The target, a pyridoxamine 5-phosphate oxidase-related FMN-binding protein from a Deltaproteobacteria bacterium: MKRECLTKAAVLAEKGAYLLVTTAASNGYPHVAPAARLRLSSNEERVAVDAWFCPGTLENLKENEKVDLVVWDSTLDEGYQLLGKCQGVEDLALLNGYDASLSEKAGLPEVERRIQIRIEKVIPFQRGSHTDQEEC

The starting binder, a 115-residue nanobody: QVQLVESGGGLVQAGGSLRLSCAASGFTFRIWQMAWYRQAPGKEREWVAAISSDGGDTKYADSVKGRFTISRDNAKNTVYLQMNSLKPEDTAVYYCYVRLDRGYWGQGTQVTVSA

Co-folded model of the target and the binder:
Amino acid sequence: MKRECLTKAAVLAEKGAYLLVTTAASNGYPHVAPAARLRLSSNEERVAVDAWFCPGTLENLKENEKVDLVVWDSTLDEGYQLLGKCQGVEDLALLNGYDASLSEKAGLPEVERRIQIRIEKVIPFQRGSHTDQEEC
Amino acid sequence: QVQLVESGGGLVQAGGSLRLSCAASGFTFRIWQMAWYRQAPGKEREWVAAISSDGGDTKYADSVKGRFTISRDNAKNTVYLQMNSLKPEDTAVYYCYVRLDRGYWGQGTQVTVSA
């Protein structure tokens, strides 16, 4: 997997392309959720995304660590699939306080999860050849 | 089936130490942040400590900083709480917690610190 392609995907996401997280249930049914802030680590194969509307994603990750990140810009007709495995799911809040008394009392802000992924494969979507079969 | 099973609680004199363990099963333990909570008689449950999925980041409530240490062993699917310099106000039921799609709690282990 070439770092150049991973960098191109991150730049596209920074410019406002859609960023979607795809996971799979044990029955094979895919689940897709929006995410934000695709970040590259100094390790060229690791990325992180932030997600808020993700209960279905998290349910799938309980037993299936495989992830497909989609970055897509319909204006540029450009996009990428980033295939990998979840390495960690972290809460961004200082306290992990989702007992019922905390959530009910305060109207707490929406809980953001940071999902860390080791990328194994990058597949560009190419308009000219109309293919998604060529690894970068 | 998600399961969290705490152990290692007991009676100890003030100034003493205990080590709690939480054995986890039914999910991919190594990728999830883990936490400890406690509930003293007549009080609300309160957060004590949290540890990132790889163990590299830890956080503590102010009341336990410098005395308690959270750690994990991802090969054994176990999270630990080392409690040193215990005080009577640390008396509580201690719960292991993981937030997957929703929160899951262990049954708890009693810690009693006598003056």

The site combined a target strand, C86 to E90, with a helix bearing L58, E59, L61 and K62. Target D91, L94, L95 and R113 extended this mixed charged and nonpolar surface. Numbering ran sequentially along each chain, without an antibody scheme. All structures and binding outcomes were computed, and none was measured in an experiment.

Each variant was made from the current lead, initially the starting nanobody.

## Variant 1: positions 52, 53 and 100

The edits were S to A at position 52, S to D at position 53 and L to R at position 100. In CDR2, S52 grazed target E90 and S53 hydrogen-bonded to it. In CDR3, L100 touched target K62 and R113. The variant was predicted to associate far less readily than the current lead. No reliable pose emerged. Repulsion of D53 by target E90, or of R100 by its basic neighbors, was plausible, but neither edit was isolated.

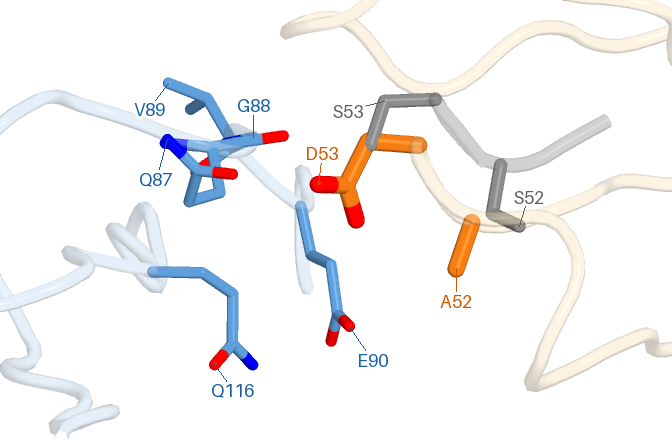
S to D at position 53 and S to A at position 52, old side chains gray and new ones orange, with target Q87 to E90 in blue. Only one of the repeated predictions is pictured each time, with dashes for its possible hydrogen bonds; a bond that most other predictions lack is treated as absent in the text.

## Variant 2: position 33

The edit was Q to Y at position 33, in CDR1. Q33 hydrogen-bonded to the target backbone at V89 and D91. In the prediction, this seemed to hurt binding. Y33 rested against target V89, E90 and L95 without those bonds, and binder S53 lost its bonds to E90. New packing on target L94 apparently could not compensate.

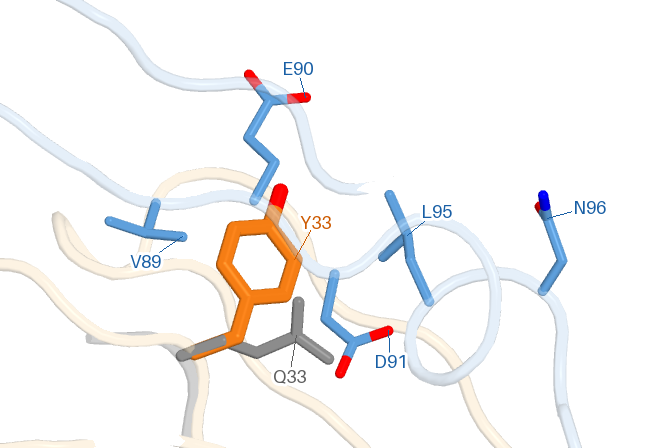
Q to Y at position 33, with target V89, E90, D91 and L95.

## Variant 3: position 99

The edit was R to P at position 99, in CDR3. R99 formed a salt bridge with target D91, lay against V111 and R113, and bonded to R113 through its backbone. The binder was expected to hold the target less tightly. The complex could not be modelled confidently, but proline's lack of charge and constrained backbone were possible causes.

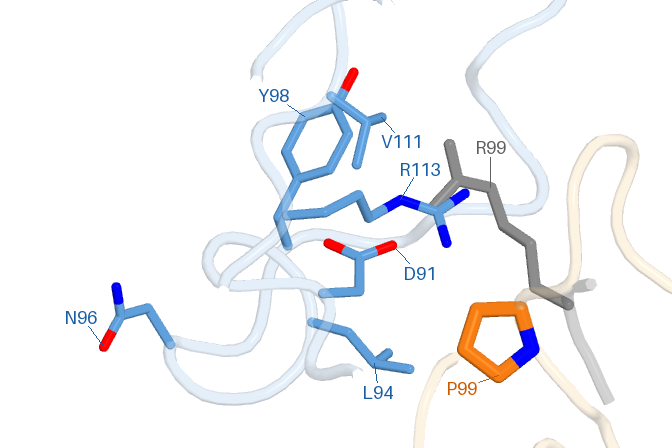
R to P at position 99, with target D91, V111 and R113.

## Variant 4: position 101

The edit was D to S at position 101, in CDR3. D101 lay against target L58 and E59, forming a salt bridge with K62 but sharing E59's negative charge. Predicted affinity was higher than the current lead's. S101 hydrogen-bonded to target E59 and also reached P55. Trading repulsion for a hydrogen bond probably outweighed losing the salt bridge and binder Y104's bond to target K62. This variant became the current lead.

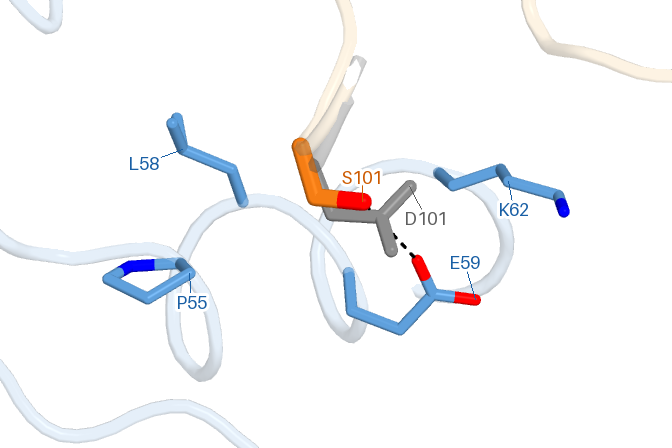
D to S at position 101, with target P55, L58, E59 and K62.

## Variant 5: position 27

The edit was F to D at position 27, in CDR1, where F27 only brushed target K62. By the model's reckoning, this was a weaker binder than the current lead. D27 made marginal contact with target K62 and E63, while binder T28 gained contacts. These changes did not explain the result, though the ring may have supported the loop.

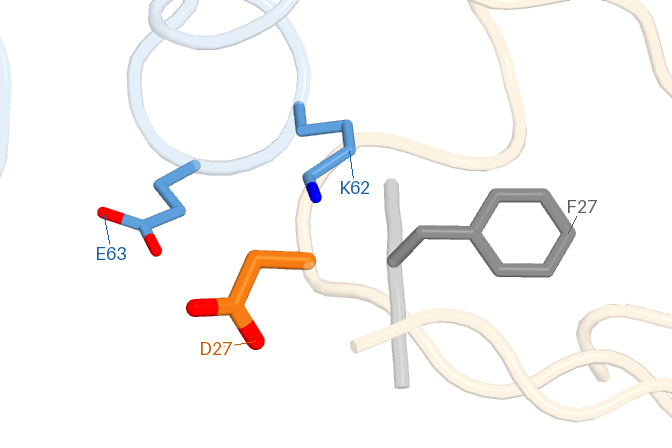
F to D at position 27, with target K62 and E63.

## Variant 6: position 101

The edit was S to W at position 101. S101 sat against target P55, L58 and E59, hydrogen-bonding to E59. The variant was predicted to associate less readily than the current lead. W101 kept the same contacts, so they offered no explanation. Its bulk may have fitted awkwardly against the helix.

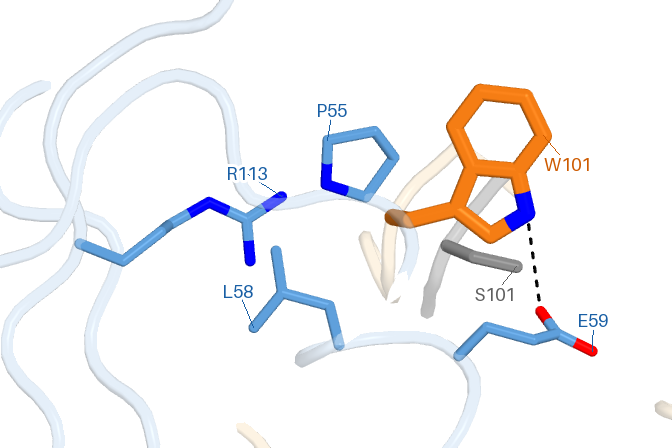
S to W at position 101, with target P55, L58 and E59.

## Variant 7: positions 59, 99 and 100

The edits were K to I at position 59, R to I at position 99 and L to W at position 100. K59, in CDR2, touched target L95, R99 paired with target D91, and L100 lay against target K62. Together the edits appeared to harm predicted binding. All three new residues found packing, but the salt bridge, the backbone bonds to target R113 and binder S101's bond to target E59 disappeared. Nonpolar contact was probably a poor substitute, although no single edit could be blamed.

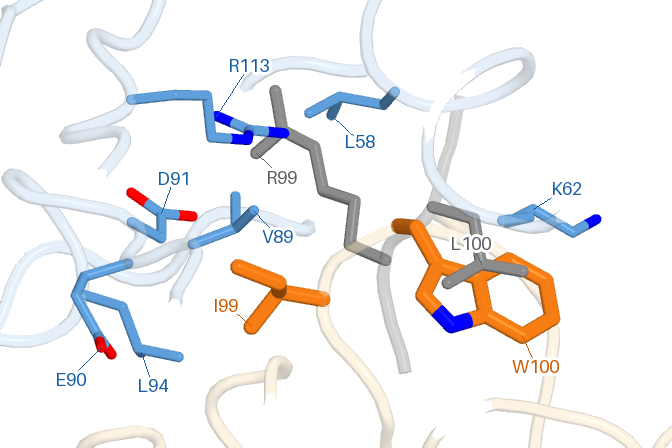
R to I at position 99 and L to W at position 100, with target K62, D91 and R113.

## Variant 8: positions 28, 31 and 52

The edits were T to D at position 28, I to S at position 31 and S to K at position 52. In CDR1, T28 bonded to the backbone of target K62, while I31 covered target C86 and Q87 and paired backbones with V89. S52 skimmed target E90 and L95. The variant was expected to bind far less tightly. It had no dependable pose, so lost packing at position 31 was only one possible cause.

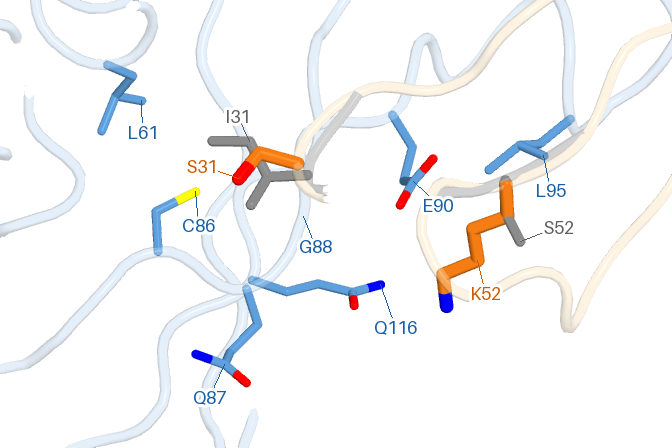
I to S at position 31 and S to K at position 52, laid onto the earlier design's pose, with target C86, Q87, E90 and L95.

## Variant 9: position 32

The edit was W to F at position 32, in CDR1. W32 spanned target L58 and L61 on the helix and V89 on the strand. Computed affinity was lower than the current lead's. F32 touched target L61, K62 and V89 but no longer L58, suggesting that the smaller ring covered this nonpolar patch less fully.

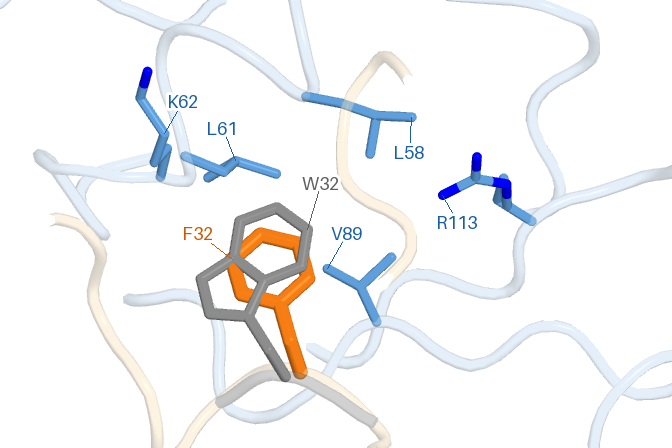
W to F at position 32, with target L58, L61, K62 and V89.

## Variant 10: position 33

The edit was Q to R at position 33. Q33 bonded to the target backbone at V89 and D91 and touched E90, L94 and L95. The model rated this a far weaker binder than the current lead. R33 retained only packing against target L94. Despite the acids nearby, arginine was probably too long to fit as glutamine had.

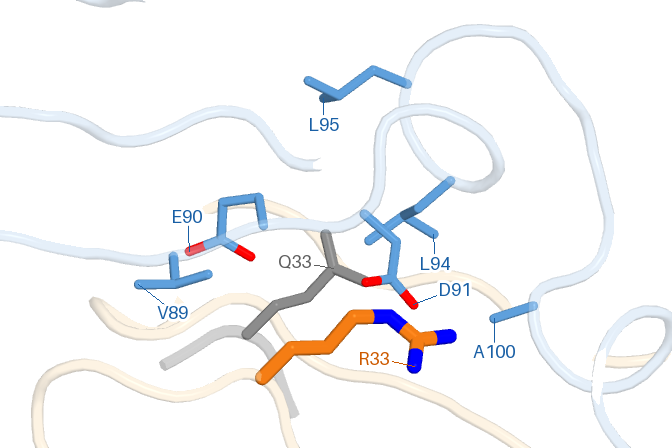
Q to R at position 33, with target V89, E90, D91 and L94.

## Variant 11: position 26

The edit was G to W at position 26, in CDR1, where G26 scarcely reached target K62. The variant was predicted to associate less readily than the current lead. W26 made equally little contact, leaving the result unexplained. The loop may have benefited from glycine's flexibility.

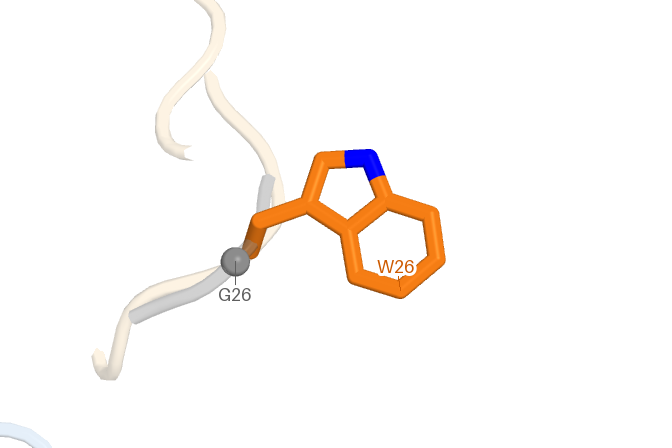
G to W at position 26, with no target residue close enough to be drawn.

## Variant 12: position 101

The edit was S to T at position 101, where serine touched target P55, L58 and E59. The added methyl group seemed to hurt modelled binding. T101 kept the hydrogen bond to target E59 but packed only against P55. Branching probably prevented a close fit to the helix.

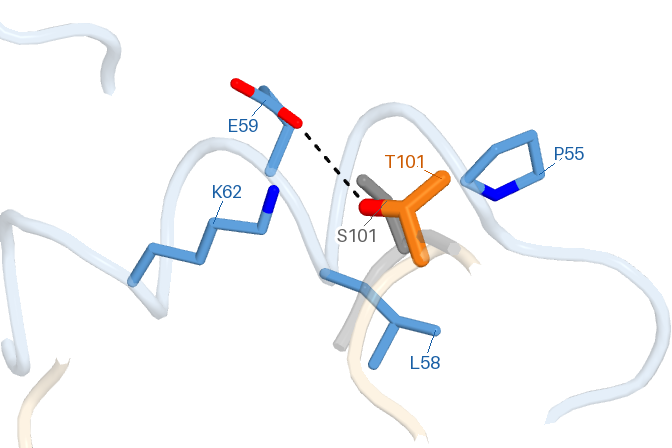
S to T at position 101, with target P55, L58 and E59.

## Variant 13: positions 31, 54 and 59

The edits were I to N at position 31, D to V at position 54 and K to D at position 59. I31 lay on target C86 and Q87, D54 in CDR2 grazed target R46, and K59 rested on target L95. The variant was expected to bind much less tightly. N31 preserved the old contacts, V54 brushed target Q87, and D59 hardly reached target L95. Added polarity at 31 or lost packing at 59 could have contributed, but the effects were inseparable.

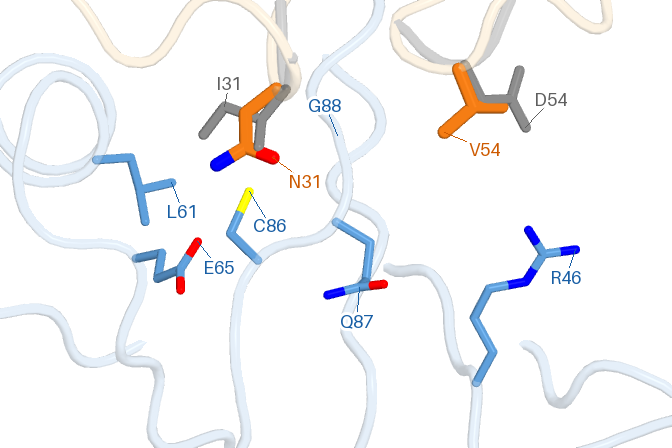
I to N at position 31 and D to V at position 54, with target R46, C86 and Q87.

## Variant 14: position 99

The edit was R to Y at position 99. R99 paired with target D91 but sat near the like charge of target R113. Predicted affinity fell below the current lead's. Y99 lay against target V111 and R113 and kept the backbone bond to R113. The lost salt bridge apparently mattered more than the relieved repulsion.

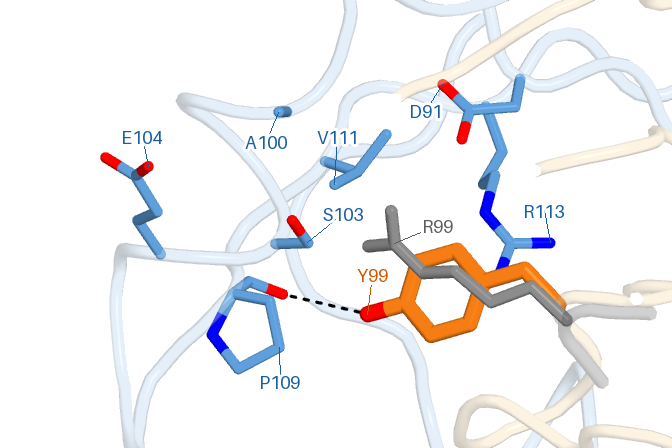
R to Y at position 99, with target D91, V111 and R113.

## Variant 15: position 30

The edit was R to I at position 30, in CDR1, where R30 formed a salt bridge with target E65. By the model's estimate, this was a weaker binder than the current lead. I30 merely grazed target Q87, so the edit probably gave up a favorable charge for little packing.

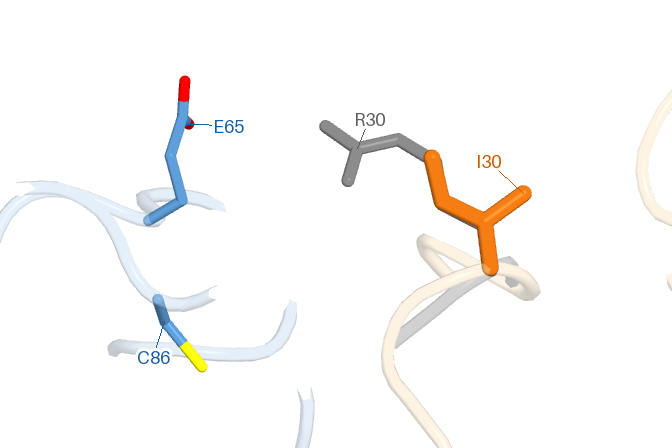
R to I at position 30, with target E65 and C86.

## Variant 16: positions 30, 33 and 52

The edits were R to K at position 30, Q to N at position 33 and S to D at position 52. R30 paired with target E65, Q33 bonded to target V89 and D91, and S52 skimmed target E90 and L95. The variant was predicted to associate more readily than the current lead.

K30 stayed positive but lost the salt bridge. N33 kept the bond to target D91's backbone but not to V89, and D52 brushed target L95. Binder S53 also lost its bonds to target E90. These contacts did not explain the gain, and no edit could be credited alone. All three were carried forward.

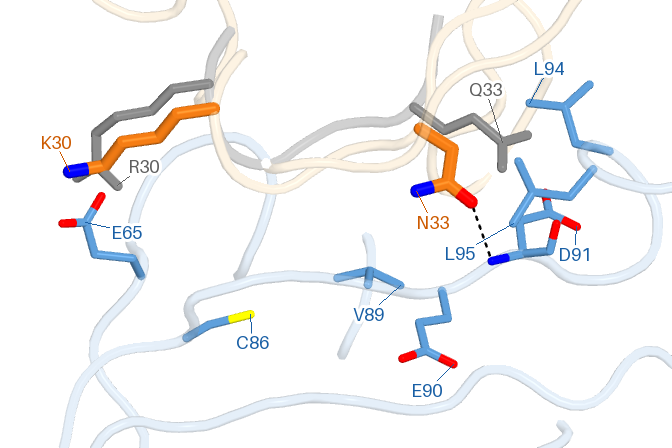
Q to N at position 33 and R to K at position 30, with target E65, V89, D91 and L95.

## Variant 17: position 34

The edit was M to L at position 34, in CDR1, where M34 had only glancing contact with target L94. This seemed to help predicted binding. L34 touched the target just as lightly, but binder N33 gained packing and a hydrogen bond with target E90, while binder D52 came near that like charge. Leucine may have acted indirectly by repositioning its neighbors. This variant became the current lead.

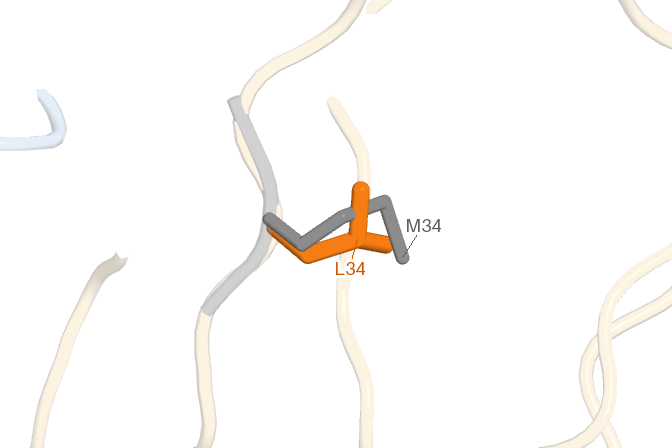
M to L at position 34, with no target residue close enough to be drawn.

## Variant 18: position 53

The edit was S to R at position 53. In the current lead, S53 again hydrogen-bonded to target E90. The variant was expected to bind far less tightly. R53 engaged target Q87 and G88 instead and approached the positive target R46, while binder T28 lost contacts with the helix. Repulsion and bulk probably shifted the binder.

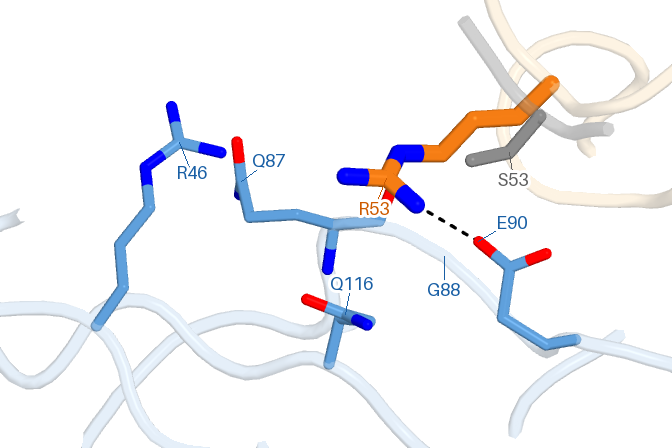
S to R at position 53, with target R46, Q87, G88 and E90.

## The resulting design

Variant 17 was the best overall, with a confidently modelled interface and far better predicted binding than the start. It carried R to K at position 30, Q to N at position 33, M to L at position 34, S to D at position 52 and D to S at position 101.

Its sequence: QVQLVESGGGLVQAGGSLRLSCAASGFTFKIWNLAWYRQAPGKEREWVAAIDSDGGDTKYADSVKGRFTISRDNAKNTVYLQMNSLKPEDTAVYYCYVRLSRGYWGQGTQVTVSA

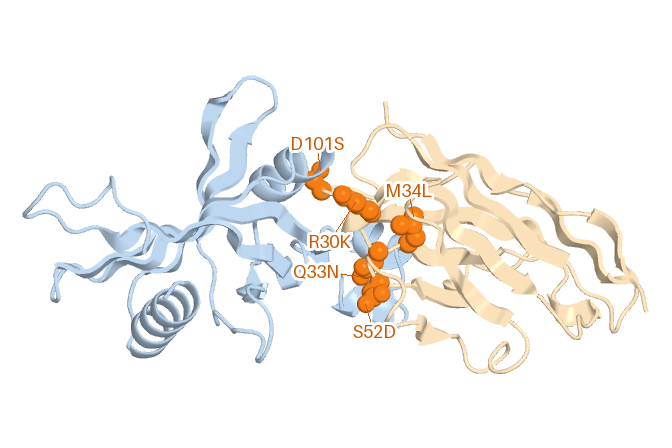
The whole final complex, with the target pale blue, the binder pale orange and side chains that differed from the start as orange spheres.

## What the target wanted

The predictions favored a nonpolar center in CDR1, with I31 along the target strand and a large W32 reaching target L58, L61 and V89. Beside it they favored an amide at position 33, bonded to target D91's backbone, and leucine over methionine at 34. Binder A35, Y37, A50 and Y97 covered target L94, although these positions were never varied.

Around that center, the predictions favored well-matched polar residues: arginine at 99 for target D91, serine at 53 for target E90, and a small, unbranched serine at 101 for target E59. Binder T28 and L100 lay against target K62, and a positive residue at 30 appeared to suit target E65.

The predictions argued against bulky residues at 33, 53 and 101, an acid or a branched side chain at 101, a smaller ring at 32, and giving up the charge at 30 or 99. They also favored keeping G26 and F27, little as these touched the target.